The target is an RNA-binding S4 domain-containing protein from Synechococcales, and the sequence used may cover just one domain of it. The binding site combines a helix (R47, T50, L51, E54), the following loop (G55, A56), and neighboring strands and loops bearing R58, W61 and Q78 through R82. The binder is an antibody Fv. All structures and effects on binding here are a prediction model's estimates, presumably reasonable but not measured.

Target sequence: MAVRFELRPVAELALPAPRPQRDLHTVEASQRLDAVASAGFGLSRNRMATLIREGAVRINWKVVTSPSRELAVGERVQLEGRGELRVEGVSETKRGCWRIHLIRS

Starting Fv: VH: EVQLVESGGGLVQPGGSLRLSCAASGFDLEDKSIHWVRQAPGKGLEWVAYIFALIEFTSYADSVKGRFTISADTSKNTAYLQMNSLRAEDTAVYYCARMNKLRGNSFDYWGQGTLVTVSS VL: DIQMTQSPSSLSASVGDRVTITCRASQSIGNFLAWYQQKPGKAPKLLIYSASSLASGVPSRFSGSRSGTDFTLTISSLQPEDFATYYCQQGYKPSGPITFGQGTKVEIK

Computed backbone of the complex, before any changes:
């Protein structure tokens, strides 16, 4: 008996399957969108900058076209076709860089 | 000047195959999302497939999944639609269109279309 | 999938008339709504993007508006070249599924 059925509202039945979430940590010289998203999505920084300028990236569902836009804790970055990053934490390293904790889904 | 030119349409029997081309000029195809949209005679517009070569991502309408494959050759600035297991209901004019993500994901440029007829 | 219900399916109008065409989305799509004009034997032409922004080279008699999930294309004074079929298109997800309204044929009265 591995499967159980419960009567649920239609909205709960329509919920998408949970996306796998991964914790990612990156160290960057700044909190710039192009640097953080490049690390989080696994793309070159040049490709990431092109994607941002072409409108493929949103922050909190709004299109952002500036690669230099700085990310803050709590912001969610969406990339067309690749999913979402959520900025969970930012801390300064001993060398003056920034350690950024991301949740990728 | 931005242009999209479709080619490769024609008459084919049910169960046959056909490959459409969409040659782009005036922009780098790799940097834009390219879509195929079809229109059956006397009918409305139906989205078919999408490719975004820069991120190596594709998607398809349910009606064509498993039968159609969209691809791109960025060195030729050209997208392709490989259509297999064709059916009568695939008869349509096929357009390729460029999406402008800075303009609300609208299609700002369309080719003139290529006719595919699937008939015995 | 997001369904676009467009109305009316056809209408007859005279030159100079004000024409209104509506589309309703089955769920929220924000401003990711475009309007197209299509003449027989031609590809669609973008008129309005982002619900209310006029595309380049499109006459100012065309306008778009949004109220929630209801979208309206208005032609303030119909011209002879405006007799065509009009489609709305939602683009909420750029990777699709992309859906169109069924079209509205505007005919000369």
């Amino acid at each position: 008996m591995a499967v159980r059925f419960e009567l649920r509202p239609v909205a709960e039945l329509a919920l998408p399957a949970p996306r796998p979430q991964r914790d990612l940590h990156t160290v960057e010289a700044s909190q710039r969108l192009d640097a953080v998203a490049s690390a989080g999505f696994g793309l070159s920084r040049n490709r990431m900058a092109t994607l941002i300028r072409e409108g493929a990236v949103r922050i909190n569902w709004k299109v952002v076209t500036s690669p230099s836009r700085e990310l803050a804790v709590g912001e969610r970055v969406q990339l067309e076709g690749r999913g979402e990053l959520r900025v969970e934490g930012v801390s300064e390293t001993k060398r003056g860089c920034w350690r950024i904790h991301l949740i990728r889904s | 000047e931005v242009q999209l030119v479709e080619s490769g349409g024609g008459l084919v029997q049910p169960g046959g195959s056909l490959r459409l081309s969409c040659a782009a000029s005036g922009f780098d195809l790799e940097d834009k999302s390219i879509h195929w949209v079809r229109q059956a005679p006397g009918k409305g517009l139906e989205w078919v497939a999408y490719i975004f070569a820069l991120i190596e991502f594709t998607s398809y309408a349910d009606s064509v999944k498993g039968r159609f494959t969209i691809s791109a050759d960025t060195s030729k600035n050209t997208a392709y639609l490989q259509m297999n297991s064709l059916r009568a209901e695939d008869t349509a004019v096929y357009y390729c269109a460029r999406m402008n993500k800075l303009r609300g994901n609208s299609f700002d440029y369309w080719g003139q279309g290529t006719l595919v007829t699937v008939s015995s | 999938d997001i369904q676009m219900t467009q109305s009316p399916s056809s209408l007859s109008a005279s030159v100079g008339d004000r024409v209104t065409i509506t589309c309703r989305a089955s769920q929220s799509i924000g401003n990711f709504l475009a309007w197209y004009q299509q003449k027989p034997g031609k590809a669609p032409k973008l008129l309005i993007y982002s619900a209310s922004s006029l595309a380049s080279g499109v006459p100012s008699r065309f306008s778009g508006s949004r109220s929630g999930t209801d979208f309206t294309l208005t032609i303030s004074s119909l011209q002879p070249e405006d007799f065509a079929t009009y489609y709305c298109q939602q683009g909420y997800k750029p990777s699709g599924p992309i859906t169109f309204g069924q079209g509205t044929k505007v005919e000369i009265k």

H: and L: mark the binder's heavy and light chains, numbered sequentially rather than by an antibody scheme, and target residues have no prefix. Each round mutates the template, the best design so far, and is compared with it.

## Round 1: H:L54→Y and L:F32→L

Together, H:L54→Y and L:F32→L give a much poorer predicted binder. In the template, H:L54 of CDR-H2 rests against R47, T50 and L51 on the helix, and L:F32 of CDR-L1 lies against R58. The variant cannot be placed reliably on the target. Tyrosine may crowd the helix, or leucine may cover the arginine less well than a flat ring does.

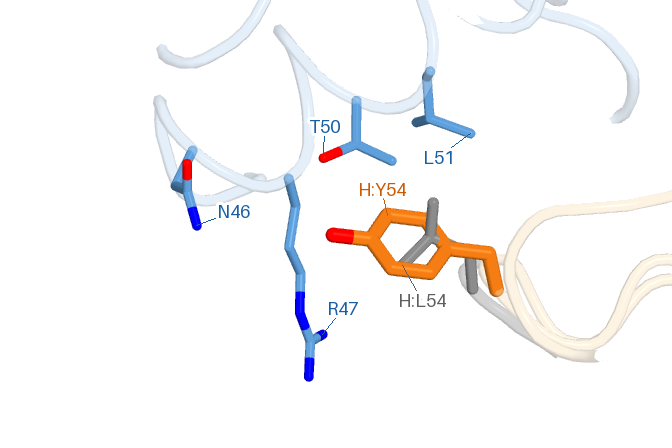
H:L54→Y beside R47, T50 and L51, with the old side chain in gray, the new one in orange and target residues in blue. Here and below, any dashes link polar atoms that lie close in one sampled model; the text follows the consensus of the predictions, so the two can differ.

## Round 2: H:L54→P

With H:L54→P alone, predicted affinity is far lower, and the binding mode becomes uncertain. Proline has less reach than leucine and constrains the backbone, so it probably cannot maintain the loop's fit against R47, T50 and L51.

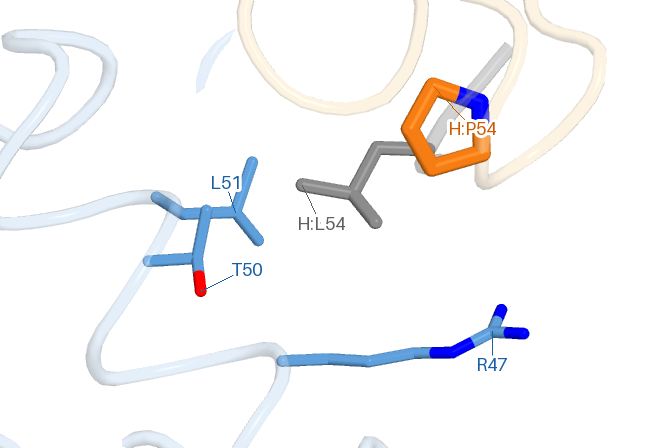
H:L54→P near R47, T50 and L51, with the variant overlaid on the earlier design's pose.

## Round 3: H:L102→K

H:L102→K, in CDR-H3, is expected to hurt binding. Leucine sits against E54 and G55, whereas lysine keeps E54, leaves G55 and reaches T65. No salt bridge to E54 appears, so the charge seems to offer little in return for the lost cover over the glycine.

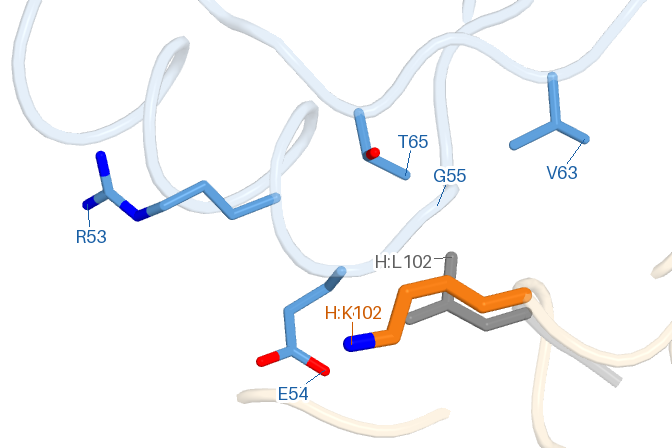
H:L102→K with E54, G55 and T65.

## Round 4: H:Y50→T and H:F52→N

Combining H:Y50→T with H:F52→N lowers predicted affinity. In the template's CDR-H2, H:Y50 hydrogen-bonds to E80 and H:F52 nestles among L51, A56 and E80. Threonine makes no lasting contact, and asparagine only grazes L51. H:I55 gains packing against L43 and R82, apparently too little to replace the two aromatics, whose separate contributions are unresolved.

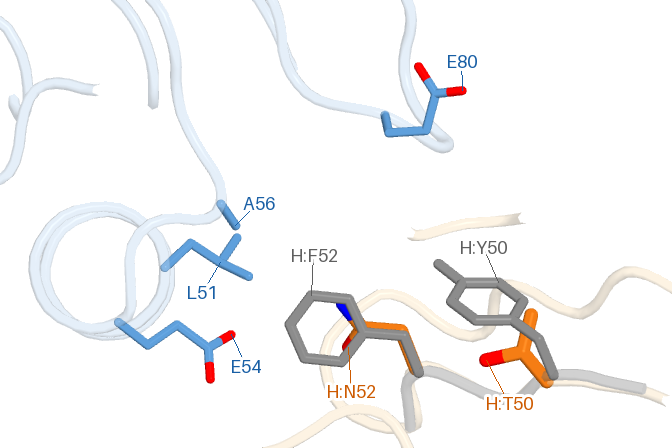
H:F52→N and H:Y50→T with L51, A56 and E80.

## Round 5: H:L54→I and H:N105→H

The variant carrying H:L54→I and H:N105→H is a better predicted binder and becomes the template. Isoleucine preserves the packing on R47, T50 and L51, while histidine in CDR-H3 merely brushes R58, as asparagine did. The visible gain lies elsewhere, in a salt bridge from H:E30 to R47. A subtle shift against the helix could be responsible, but neither mutation can be credited alone.

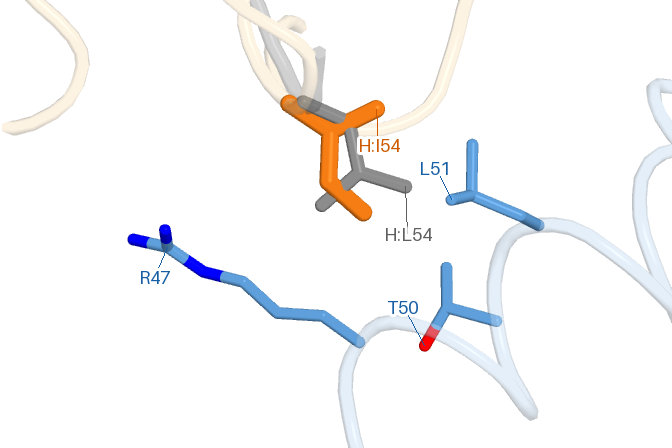
H:L54→I against R47, T50 and L51, with the old binder overlaid on the new pose.

## Round 6: H:S33→Q and H:K101→S

Predicted affinity is lower with H:S33→Q and H:K101→S. In CDR-H1, H:S33 has no persistent contact in this template, and glutamine adds none. H:K101 of CDR-H3 lies along G55, A56 and E80 and forms a salt bridge with E80, but serine retains only G55. H:Y50 and H:F52 also lose their hold on E80. New contacts, including a hydrogen bond from H:H105 to R58, do not compensate. The weakened network around E80 is a likely cause, although the lysine mutation is not tested alone.

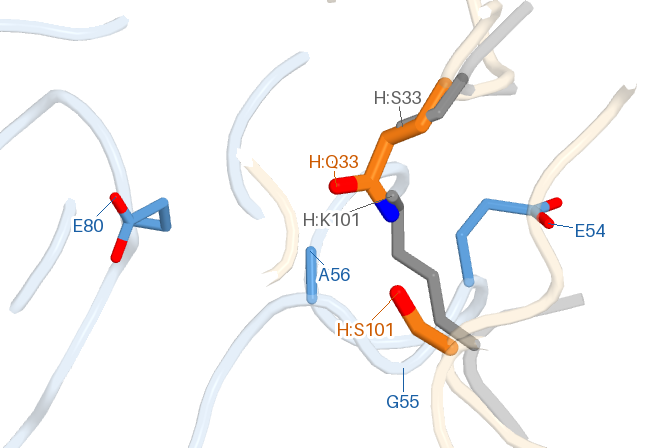
H:K101→S and H:S33→Q with G55, A56 and E80.

## Round 7: H:F52→N and L:P94→N

Pairing H:F52→N with L:P94→N is expected to hurt greatly. The template meets L51, A56 and E80 with the phenylalanine and E80 with the CDR-L3 proline, while the variant has no dependable pose. As in round 4, a small polar group at H:52 may leave a nonpolar patch uncovered, though the light-chain mutation could also contribute.

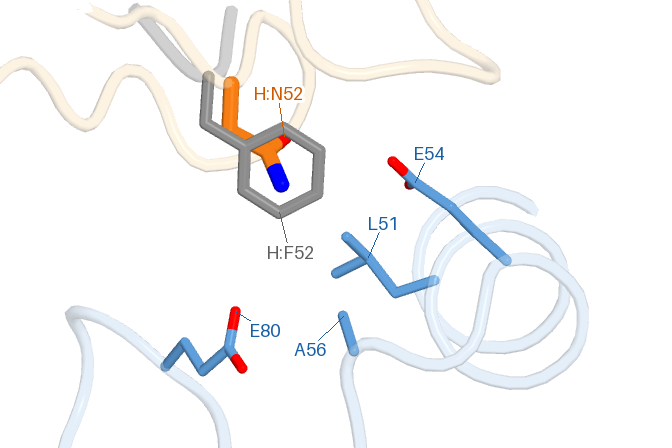
H:F52→N near L51, A56 and E80.

## Round 8: H:I55→T and L:F32→V

H:I55→T with L:F32→V makes a far poorer predicted binder. H:I55 of CDR-H2 leans on L51 and hydrogen-bonds through backbone to R82, and L:F32 has only a glancing contact with R58 in this template. The model finds no convincing complex for the variant. Both replacements shed nonpolar surface, which may explain the loss.

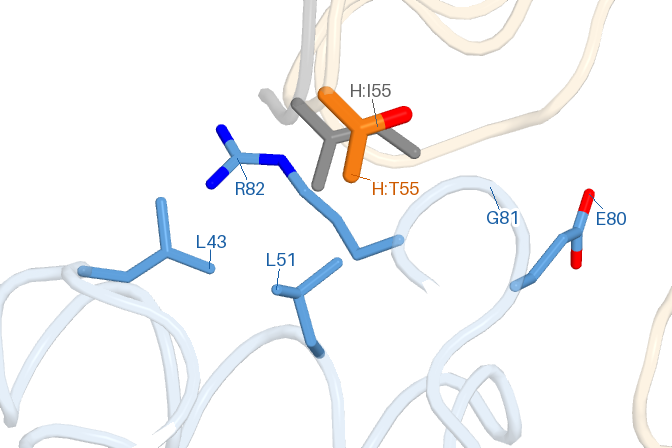
H:I55→T with L43, L51 and R82.

## Round 9: H:I55→W and H:F57→L

Introducing H:I55→W and H:F57→L sharply lowers predicted affinity. The template's contacts from H:I55 to L51 and R82, and from H:F57 to G81, give way to an uncertain arrangement. Tryptophan may be too bulky here, and leucine may lie less well than a ring against glycine. With round 8, this hints that H:55 suits a medium-sized aliphatic residue, though both tests include a second mutation.

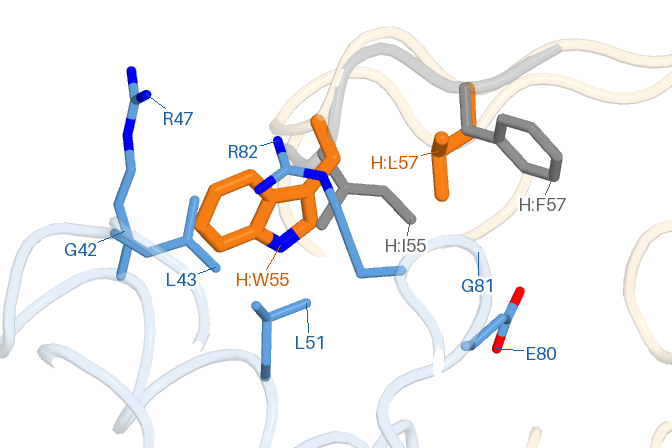
H:I55→W and H:F57→L near L51, G81 and R82, with the variant overlaid on the earlier design's pose.

## Round 10: H:D31→E

H:D31→E, in CDR-H1, is expected to help and is carried forward. Both side chains pack on T50, and glutamate also brings its negative charge close to E54, which would ordinarily be unfavorable. The extra methylene may sit better against T50, but the contacts do not explain the gain.

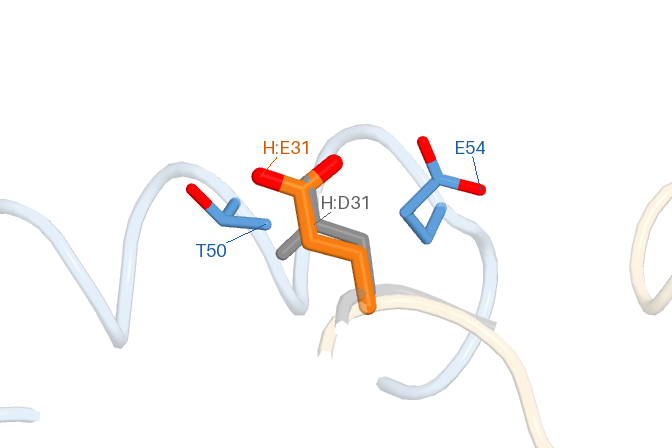
H:D31→E beside T50 and E54.

## Round 11: H:F57→Y and H:L102→Y

With H:F57→Y and H:L102→Y together, predicted affinity falls steeply. The original residues lie against G81 and against E54 and G55, respectively, and the variant's placement is unreliable. Glycine lets a partner approach the backbone closely, so an added hydroxyl or a larger ring could disturb either snug fit.

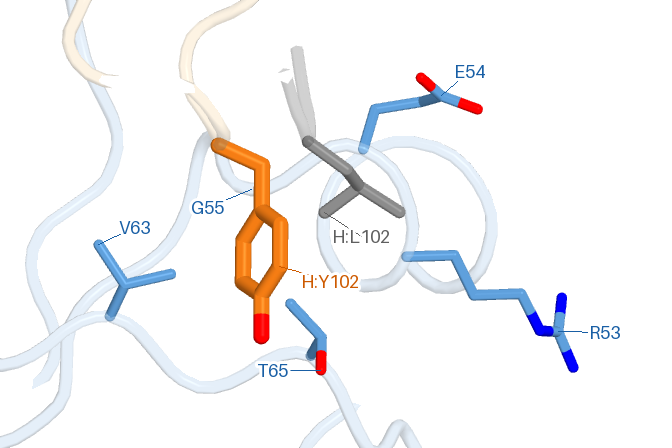
H:L102→Y near E54, G55 and T65.

## Round 12: H:L102→E

On its own, H:L102→E yields a much poorer predicted binder, with no well-defined pose. An acid replacing the leucine over E54 and G55 would risk repulsion from E54. Since lysine and the tyrosine-containing pair also lower predicted affinity, the position appears to prefer a compact nonpolar side chain.

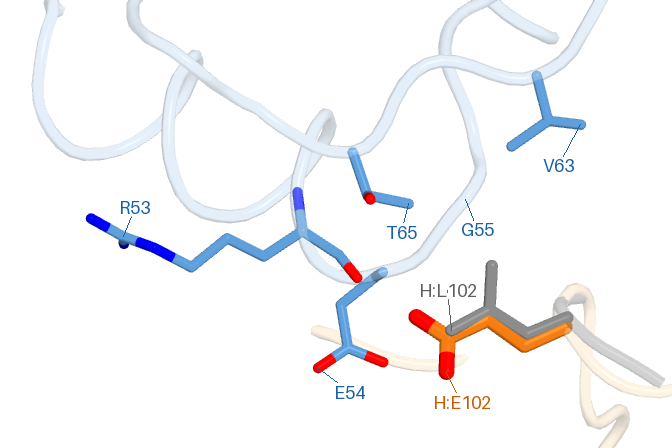
H:L102→E near E54 and G55, with the variant overlaid on the earlier design's pose.

## Round 13: L:P94→E

L:P94→E is expected to hurt binding severely. Glutamate touches E80 as proline did, but the surrounding contacts rearrange. H:Y50 loses its hydrogen bond to E80, and H:F52 and H:K101 no longer pack on it. H:F57 and L:S95 contact E80 instead, the serine adding a hydrogen bond. A second carboxylate beside E80 plausibly unsettles the original network.

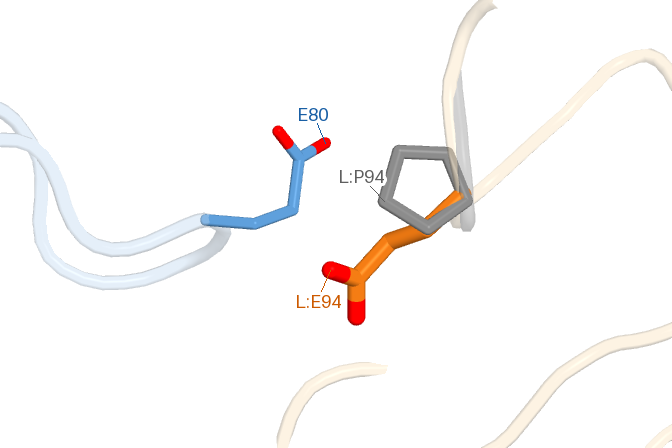
L:P94→E beside E80.

## Round 14: H:F52→W

Predicted affinity is far lower with H:F52→W, and the model cannot settle on a bound structure. Tryptophan is aromatic but probably too large for the space phenylalanine fills among L51, A56 and E80. Taken with the asparagine variants, this suggests that both size and nonpolar character matter.

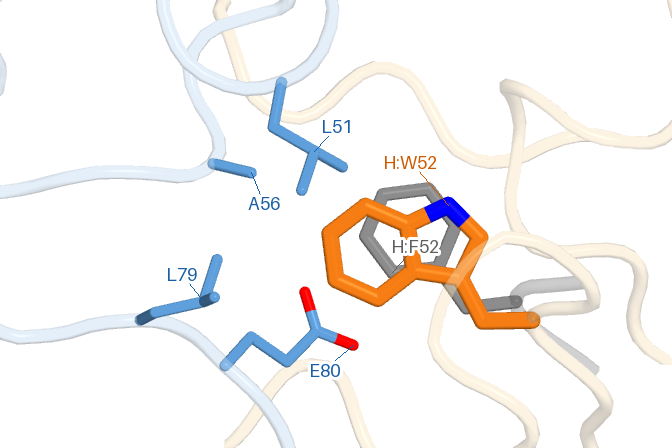
H:F52→W with L51, A56, L79 and E80.

## Round 15: L:F32→W and L:P94→I

L:F32→W plus L:P94→I produces a better predicted binder, which becomes the template. Tryptophan packs against R58, which phenylalanine only skimmed. Isoleucine keeps proline's contact with E80 and extends to R58, W61 and Q78. H:S33 regains a hydrogen bond to E80 seen in the starting design, and L:S95 forms one to the G81 backbone, while H:K101 loses its packing on E80 but keeps the salt bridge. Broader light-chain coverage probably accounts for the gain, which belongs to the pair.

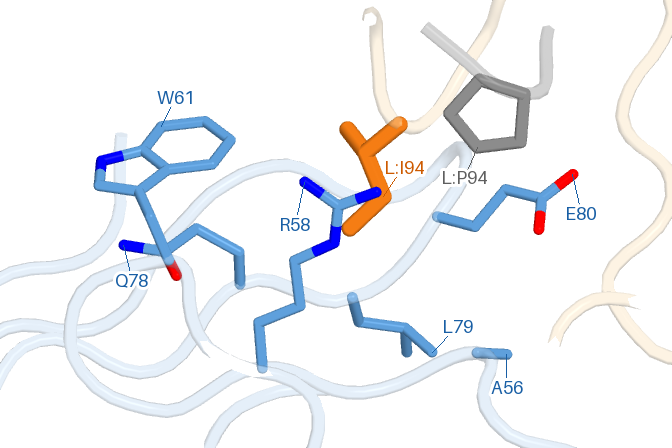
L:P94→I with R58, W61, Q78 and E80, with the old binder overlaid on the new pose.

## Round 16: L:A55→Q

L:A55→Q leaves predicted affinity essentially unchanged and is not kept. Neither side chain at this CDR-L2 position engages the target steadily, which fits the neutral result. Elsewhere, H:I55 loses its packing on R82 without evident cost.

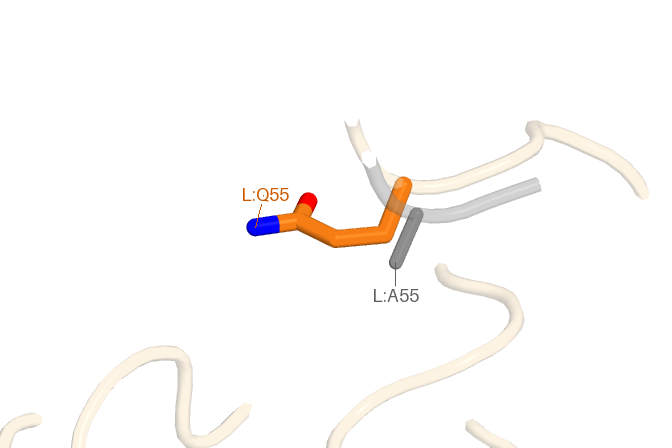
L:A55→Q, with no target residue close enough to be drawn.

## The resulting design

The best design is the round 15 variant, carrying H:D31→E, H:L54→I, H:N105→H, L:F32→W and L:P94→I. Its predicted affinity is much higher than that of the starting Fv, and its interface is modelled with confidence.

Final Fv: VH: EVQLVESGGGLVQPGGSLRLSCAASGFDLEEKSIHWVRQAPGKGLEWVAYIFAIIEFTSYADSVKGRFTISADTSKNTAYLQMNSLRAEDTAVYYCARMNKLRGHSFDYWGQGTLVTVSS VL: DIQMTQSPSSLSASVGDRVTITCRASQSIGNWLAWYQQKPGKAPKLLIYSASSLASGVPSRFSGSRSGTDFTLTISSLQPEDFATYYCQQGYKISGPITFGQGTKVEIK

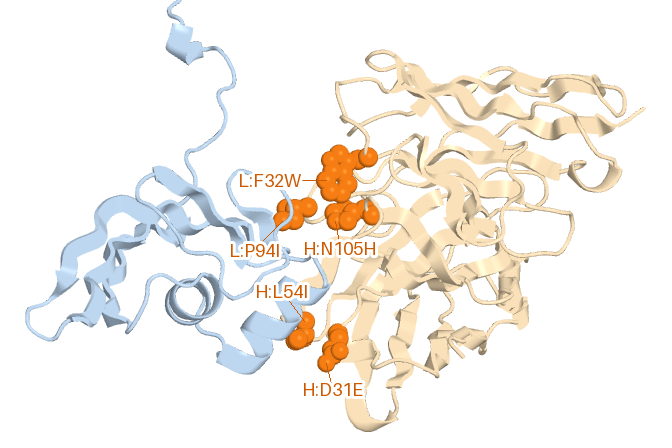
The whole final complex, with the target in pale blue, the binder in pale orange and side chains that differ from the start as orange spheres.

## What the target wants from a binder

The predictions favor a closely fitted nonpolar core from CDR-H2: phenylalanine at H:52 among L51, A56 and E80, medium-sized aliphatic residues at H:54 and H:55 around L51, and phenylalanine at H:57 over G81. Leucine at H:102 covers E54 and G55. The favored polar arrangement centers on E80, with a salt bridge from H:K101 and hydrogen bonds from H:Y50 and H:S33. Along the helix, H:K32 pairs with E54, and glutamate is preferred to aspartate at H:31. The light chain has room for more coverage, with tryptophan at L:32 and isoleucine at L:94 together engaging R58, W61 and Q78.

Single mutations argue against tryptophan at H:52, proline at H:54, either charge at H:102 and an acid at L:94. Paired mutations give more tentative warnings against shrinking H:Y50, H:F52, H:K101 or L:F32, placing large aromatics at H:54, H:55 or H:102, and replacing H:I55 with threonine or H:F57 with leucine or tyrosine.